# A nanobody against the *Adonisia turfae* cyclase, residue by residue

The target is a cyclase from *Adonisia turfae*, possibly one domain of the full protein.

Target sequence: MNRDILAFTSDAVMDDDSVIRLSDDACQRVSVKTEKFAPRQRKIVASVAIPRSLEQVWKILTDYEKLSDFVPNLTSSRLLPRSDGGIRLEQIGAQCFLNFKFCARVILDMTEHFPREIGFSMVEGDFKKFIGKWTLQPALLGEQTATILSYELMVQPPLAMPVQLIEHHICHNLTQNLMAICDRTTEQFA

Starting nanobody: DVQLVESGGGLVQAGGSLGLSCAASGTTEIGLVMGWYRQAPGKQREMVATSAIDGETDYADSAKGRFTISRDNAKNTVYLQMNSLKPEDTAVYYCNYILTKDSKTSEFYWGQGTQVTVSS

Every structure below, and every verdict on binding, was computed from predicted complexes; nothing was measured.

## The charged edge and the CDR loops

The first mutant was D54R/S106Q (numbers simply count along each chain). In the starting design, D54 in CDR2 made only slight contact with the target's R42 and Q164. S106 in CDR3 was busier: it sat against F97 and H169, hydrogen-bonded to H169, and shared a backbone-to-backbone hydrogen bond with L98. If both substitutions were made, binding was predicted to be much poorer, so the starting design stayed the best so far. The model found no reliable placement for either new side chain. One possible reason is that R54 brought positive charge towards the target's own R42, but the pair cannot be separated.

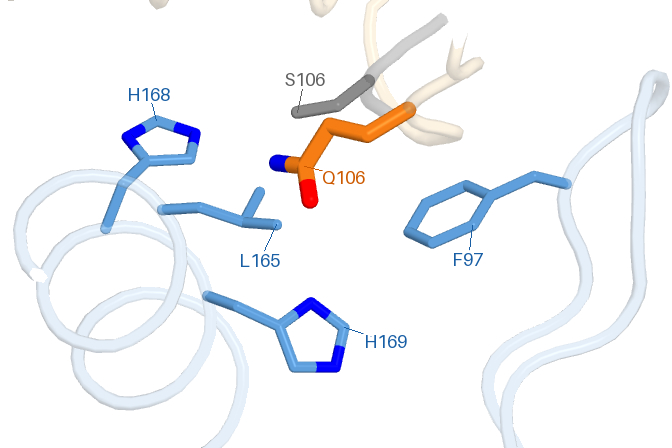
Close-up of S106Q with the old side chain in gray, the new one in orange and target residues F97, L165, H168 and H169 in blue. The close-ups each come from a single predicted structure, whose polar contacts are dashed; only those that persist from model to model count as bonds in the text.

Next came L32F/E56D. L32 in CDR1 rested on the target's L165 and H168, while E56 in CDR2 formed a salt bridge with R42 and a hydrogen bond to Q164. Predicted verdict for this mutant: stabilizing for binding. It became the best design so far. F32 kept both of L32's contacts, and D56 now paired with K36 as well as R42 while still holding Q164. Nearby, the binder's M47 moved from L159 to R40, T50 gained a hydrogen bond to Q164, and K104 lost its packing on H172. An aromatic ring beside a histidine and a leucine is plausible chemistry, but the gain belongs to the pair.

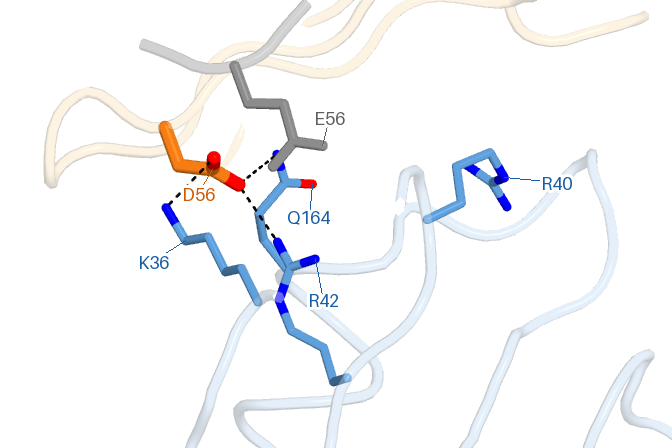
Close-up of E56D near target residues K36, R40, R42 and Q164.

K104R then tested CDR3, where K104 made a hydrogen bond to the target's Q95 through its backbone. Per the model, K104R probably left recognition of the target intact, and the best design so far was unchanged. R104 kept the same backbone bond. Lysine and arginine are both long and positively charged, which probably explains why the swap mattered so little.

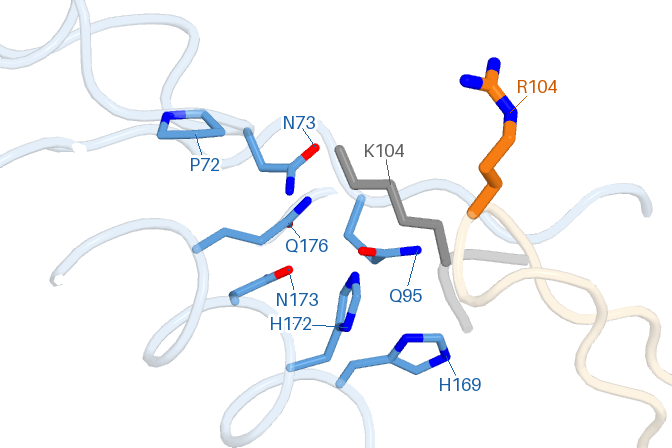
Close-up of K104R near target residues Q95, H169, H172 and Q176.

D58L went back to CDR2. D58 formed a salt bridge with the target's R40 and lay against V163. If D58L was made, binding was expected to be far poorer, and the substitution was not kept. The leucine had no dependable position in the model, so there were no new contacts to read. The likely reason is simple: leucine has no charge to offer R40.

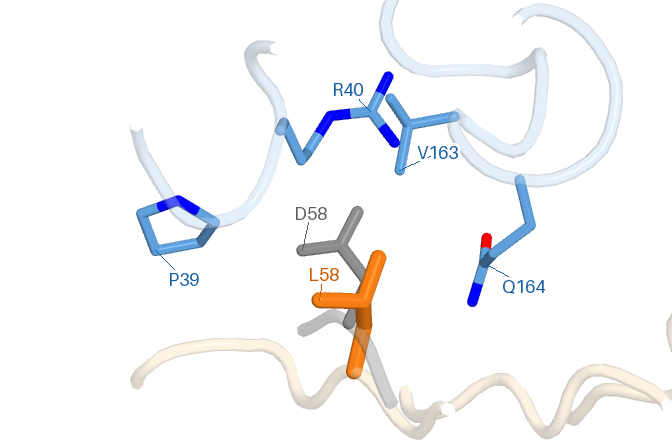
Close-up of D58L near target residues P39, R40, V163 and Q164.

## The hydrophobic ground under CDR3

T105I/F108I changed two neighbors in CDR3. T105 touched L98 and H169 only lightly, whereas F108 packed against F97, F100, M161 and L165. Predicted verdict: stabilizing for binding, and this mutant became the best design so far. I105 made no lasting contact, and I108 kept only F97 and F100. The whole binder shifted, however. F32 reached Q164, Y37 packed on F100 and W110 on N99, while M47 left R40, T50 lost its bond to Q164 and S103 lost its bond to H172. Perhaps the smaller side chain at 108 let its neighbors settle closer, though neither substitution was tested alone.

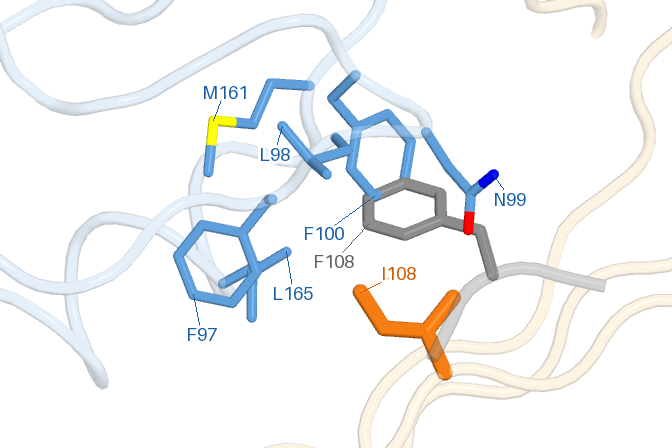
Close-up of F108I near target residues F97, F100, M161 and L165.

F32L/D56T followed. F32 now packed on the target's Q164 and H168, and D56 held its salt bridges to K36 and R42. Per the model, F32L/D56T probably impaired recognition of the target severely, so the best design so far stood. No trustworthy pose emerged. Threonine carries no charge to pair with K36 and R42, a plausible part of the loss, but the leucine may have contributed too.

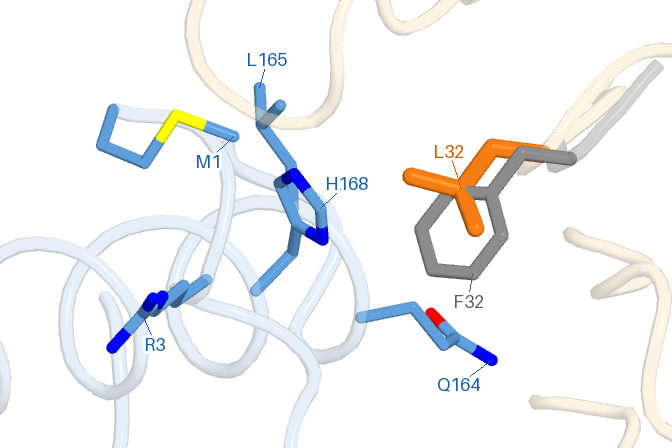
Close-up of F32L near target residues M1, Q164, L165 and H168.

S103G removed a small side chain from CDR3, where S103 had only marginal contact with the target's H168 and H172. If S103G was made, binding was predicted to be comparable, and the best design so far was retained. G103 made a backbone hydrogen bond to H168. Elsewhere, I98 gained packing on F100, and I105 on F97 and L165. Glycine still has a backbone to bond with, which may be why losing the serine side chain cost nothing noticeable.

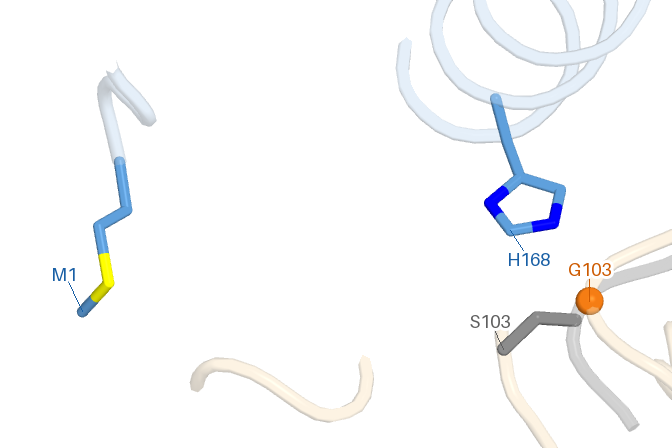
Close-up of S103G near target residues M1 and H168.

V33L enlarged a CDR1 residue that packed on the target's P162. Predicted verdict: neutral for binding, with no change to the best design so far. L33 touched Q164 and L165 as well as P162. T50 and D56 gained hydrogen bonds to Q164, and D58 gained packing on V163, but F32 lost Q164 and Y37 lost its side-chain hydrogen bond to the backbone of A160. These gains and losses may roughly have cancelled.

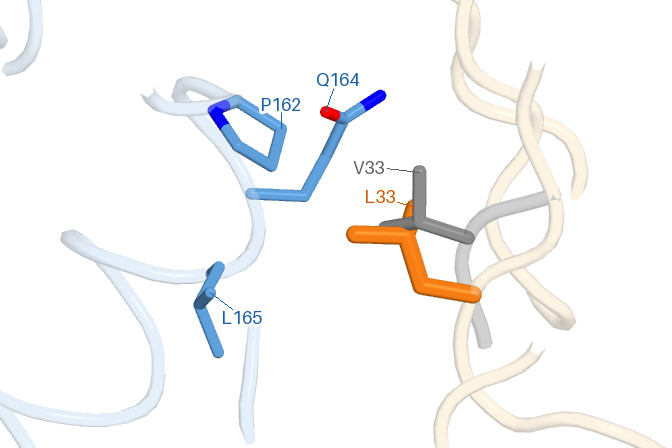
Close-up of V33L near target residues P162, Q164 and L165.

I53L/I108Y paired a CDR2 substitution with one in CDR3. I53 just grazed the target's M1, while I108 packed on F97 and F100. Per the model, I53L/I108Y probably impaired recognition of the target badly, and it was set aside. L53 made no stable contact. Y108 touched F100, P162 and L165 and made a backbone hydrogen bond to N99, but lost F97. The binder also shifted: T50 bonded to Q164 and S103 packed on H172, while F32 lost Q164, Y37 its bond to A160, and W110 its packing on N99. With so many contacts traded, the list alone does not explain so large a drop.

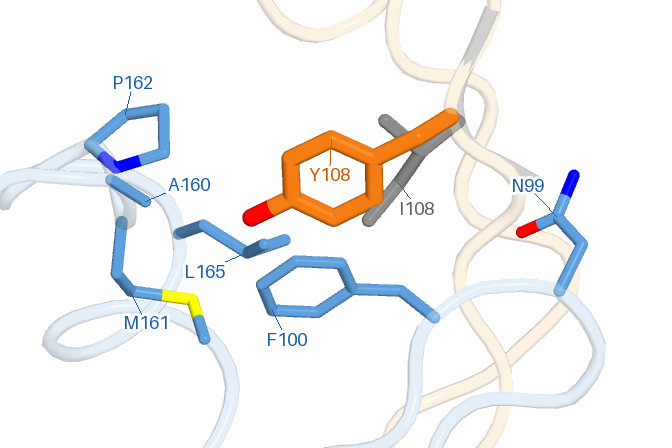
Close-up of I108Y, with the old binder laid onto the new pose, near target residues N99, F100, P162 and L165.

## From the CDR2 rim to the CDR3 center

I53L was then made by itself, at the same residue grazing M1. If I53L was made, binding was likely, by prediction, to be comparable, and the best design so far remained in place. L53 again had no lasting contact. Isoleucine and leucine are similar in size and greasiness, and this spot seems to contribute little. By itself, then, I53L gave no sign of causing the previous mutant's loss.

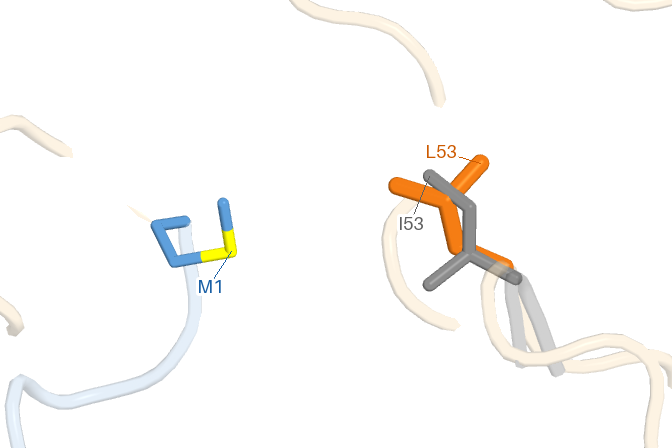
Close-up of I53L near target residue M1.

D58E/I108R altered the salt bridge between D58 and the target's R40 along with I108, which sat on F97 and F100. Predicted verdict: strongly destabilizing for binding. The best design so far was kept, and the model gave no dependable pose. Glutamate preserves the negative charge, so arginine's charge beside two phenylalanines is the easier suspect, but this mutant cannot settle it.

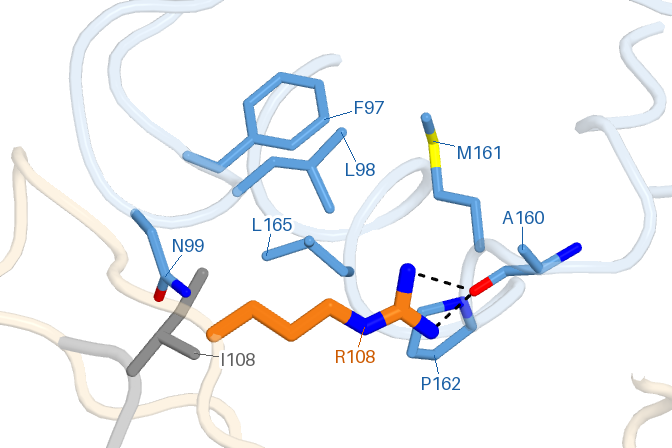
Close-up of I108R near target residues F97, N99, P162 and L165.

K104L revisited the lysine in CDR3, which now packed on the target's H172. Per the model, K104L probably impaired recognition of the target severely, and it was not carried forward. L104 still packed on H172, but the binder shifted. M47 gained R40, T50 gained a bond to Q164 and T57 a backbone bond to K36, while F32 lost Q164, Y37 lost F100 and W110 lost N99. Contacts at 104 itself do not explain the result. Since arginine had been tolerated here, the loss of positive charge may matter.

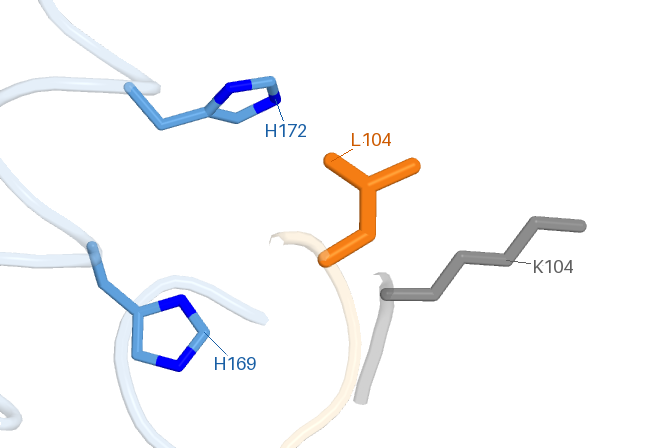
Close-up of K104L, with the old binder laid onto the new pose, near target residues H169 and H172.

I108Y was next tried without a partner, again replacing the isoleucine that packed on F97 and F100. If I108Y was made, binding was predicted to be poorer, and the best design so far held. Y108 packed on N99 and L165 instead, giving up both phenylalanines. Tyrosine is larger and more polar than isoleucine, which may suit this greasy spot less well.

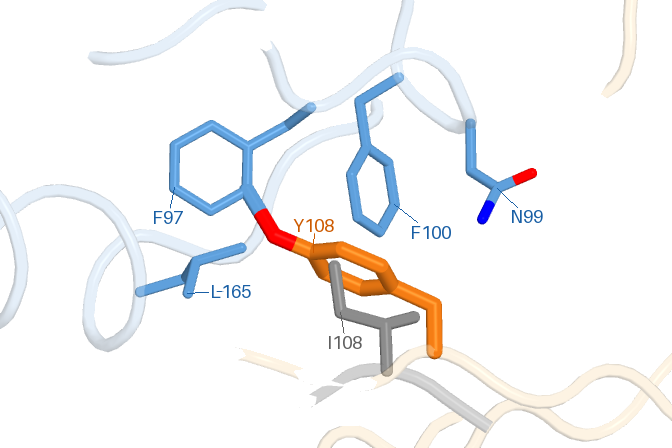
Close-up of I108Y near target residues F97, N99, F100 and L165.

## CDR1 and CDR2 around Q164

D56W/T100V exchanged the acid that bridged the target's K36 and R42, along with T100 in CDR3, which packed on H168. Predicted verdict: destabilizing for binding, so neither substitution was kept. W56 packed on P39 and Q164, V100 stayed on H168, and the binder shifted. Tryptophan cannot replace a negative charge facing two positive ones, a likely contributor, since position 100 kept its contact.

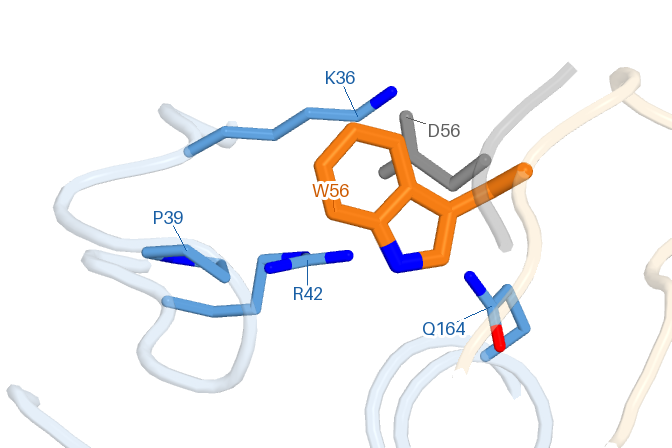
Close-up of D56W near target residues K36, P39, R42 and Q164.

F32M/V33S changed two adjacent CDR1 residues: F32, on the target's Q164 and H168, and V33, on P162. Per the model, F32M/V33S probably impaired recognition of the target severely, leaving the best design so far as it was. Neither new side chain could be placed with confidence. Methionine lacks an aromatic ring, and serine offers less greasy surface to P162; either or both could be responsible.

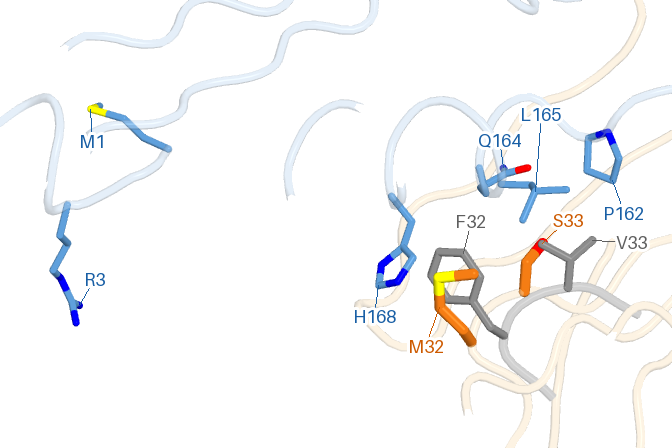
Close-up of F32M/V33S near target residues P162, Q164, L165 and H168.

D56E restored the starting design's glutamate in a changed setting, in place of the aspartate that bridged K36 and R42. If D56E was made, binding was predicted to be better, and this mutant became the best design so far. E56 kept both salt bridges and added a hydrogen bond to Q164. M47 returned to L159, and the binder's D54 formed a salt bridge with K36. Glutamate's extra length, with the same charge, may help it serve all three partners.

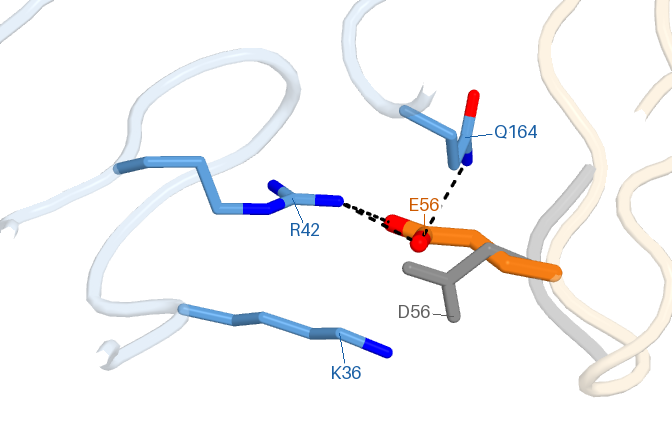
Close-up of D56E near target residues K36, R42 and Q164.

A52F/S103L added bulk in two places: at A52 in CDR2, which packed on the target's Q164, and at S103 in CDR3, which made a backbone hydrogen bond to H172. Predicted verdict: strongly destabilizing for binding, and the substitutions were dropped. No reliable pose was found. Crowding is a reasonable guess, as both side chains grew considerably, but the model cannot say which one did the harm.

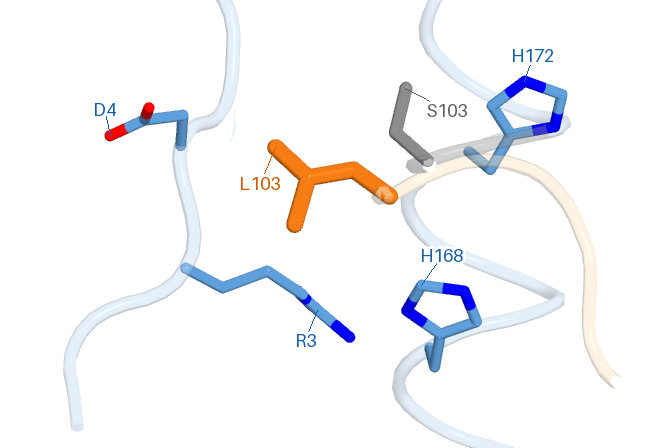
Close-up of S103L near target residues R3, H168 and H172.

The best design overall was therefore the D56E mutant, which differed from the start by L32F, T105I and F108I. It was predicted to bind far better than the starting design, although confidence in its modelled interface was only moderate.

Final nanobody: DVQLVESGGGLVQAGGSLGLSCAASGTTEIGFVMGWYRQAPGKQREMVATSAIDGETDYADSAKGRFTISRDNAKNTVYLQMNSLKPEDTAVYYCNYILTKDSKISEIYWGQGTQVTVSS

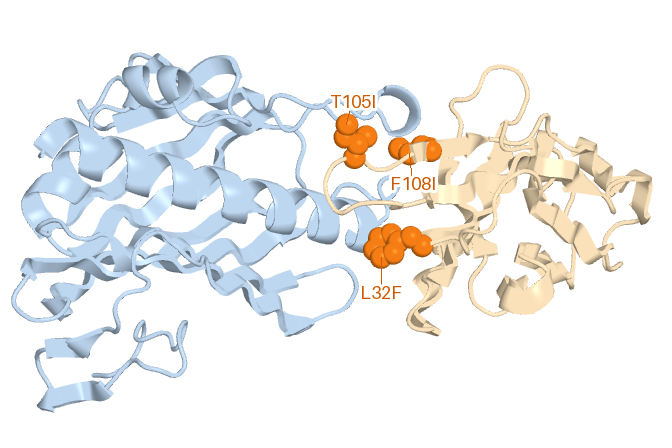
The whole final complex, with the target in pale blue, the binder in pale orange and the side chains that differ from the start as orange spheres.

## What this target wants from a binder

The predictions favor acids in CDR2 facing the target's basic patch of K36, R40 and R42. Position 58 needed its negative charge: leucine alone was heavily penalized, while glutamate was never tested by itself. At 56, glutamate was favored over aspartate in the final setting, and uncharged threonine and tryptophan appeared only in losing pairs. Adding positive charge at 54 looks unwise, with the same caution about pairs.

In CDR3, position 108 favored a compact, greasy side chain against F97 and F100. Isoleucine outperformed tyrosine directly; its advantage over phenylalanine came alongside T105I, and arginine failed only in company. Position 104 favored a long, positive side chain, as arginine was tolerated and leucine was not, though the contacts do not show why.

In CDR1, phenylalanine at 32 is a sensible choice beside Q164 and H168, but it was never isolated. Position 33 accepted valine or leucine against P162. Positions 53 and 103 tolerated small changes, so they are better places for variation than for seeking large gains. Bulk at 52 or 103 is best avoided until each is tested alone.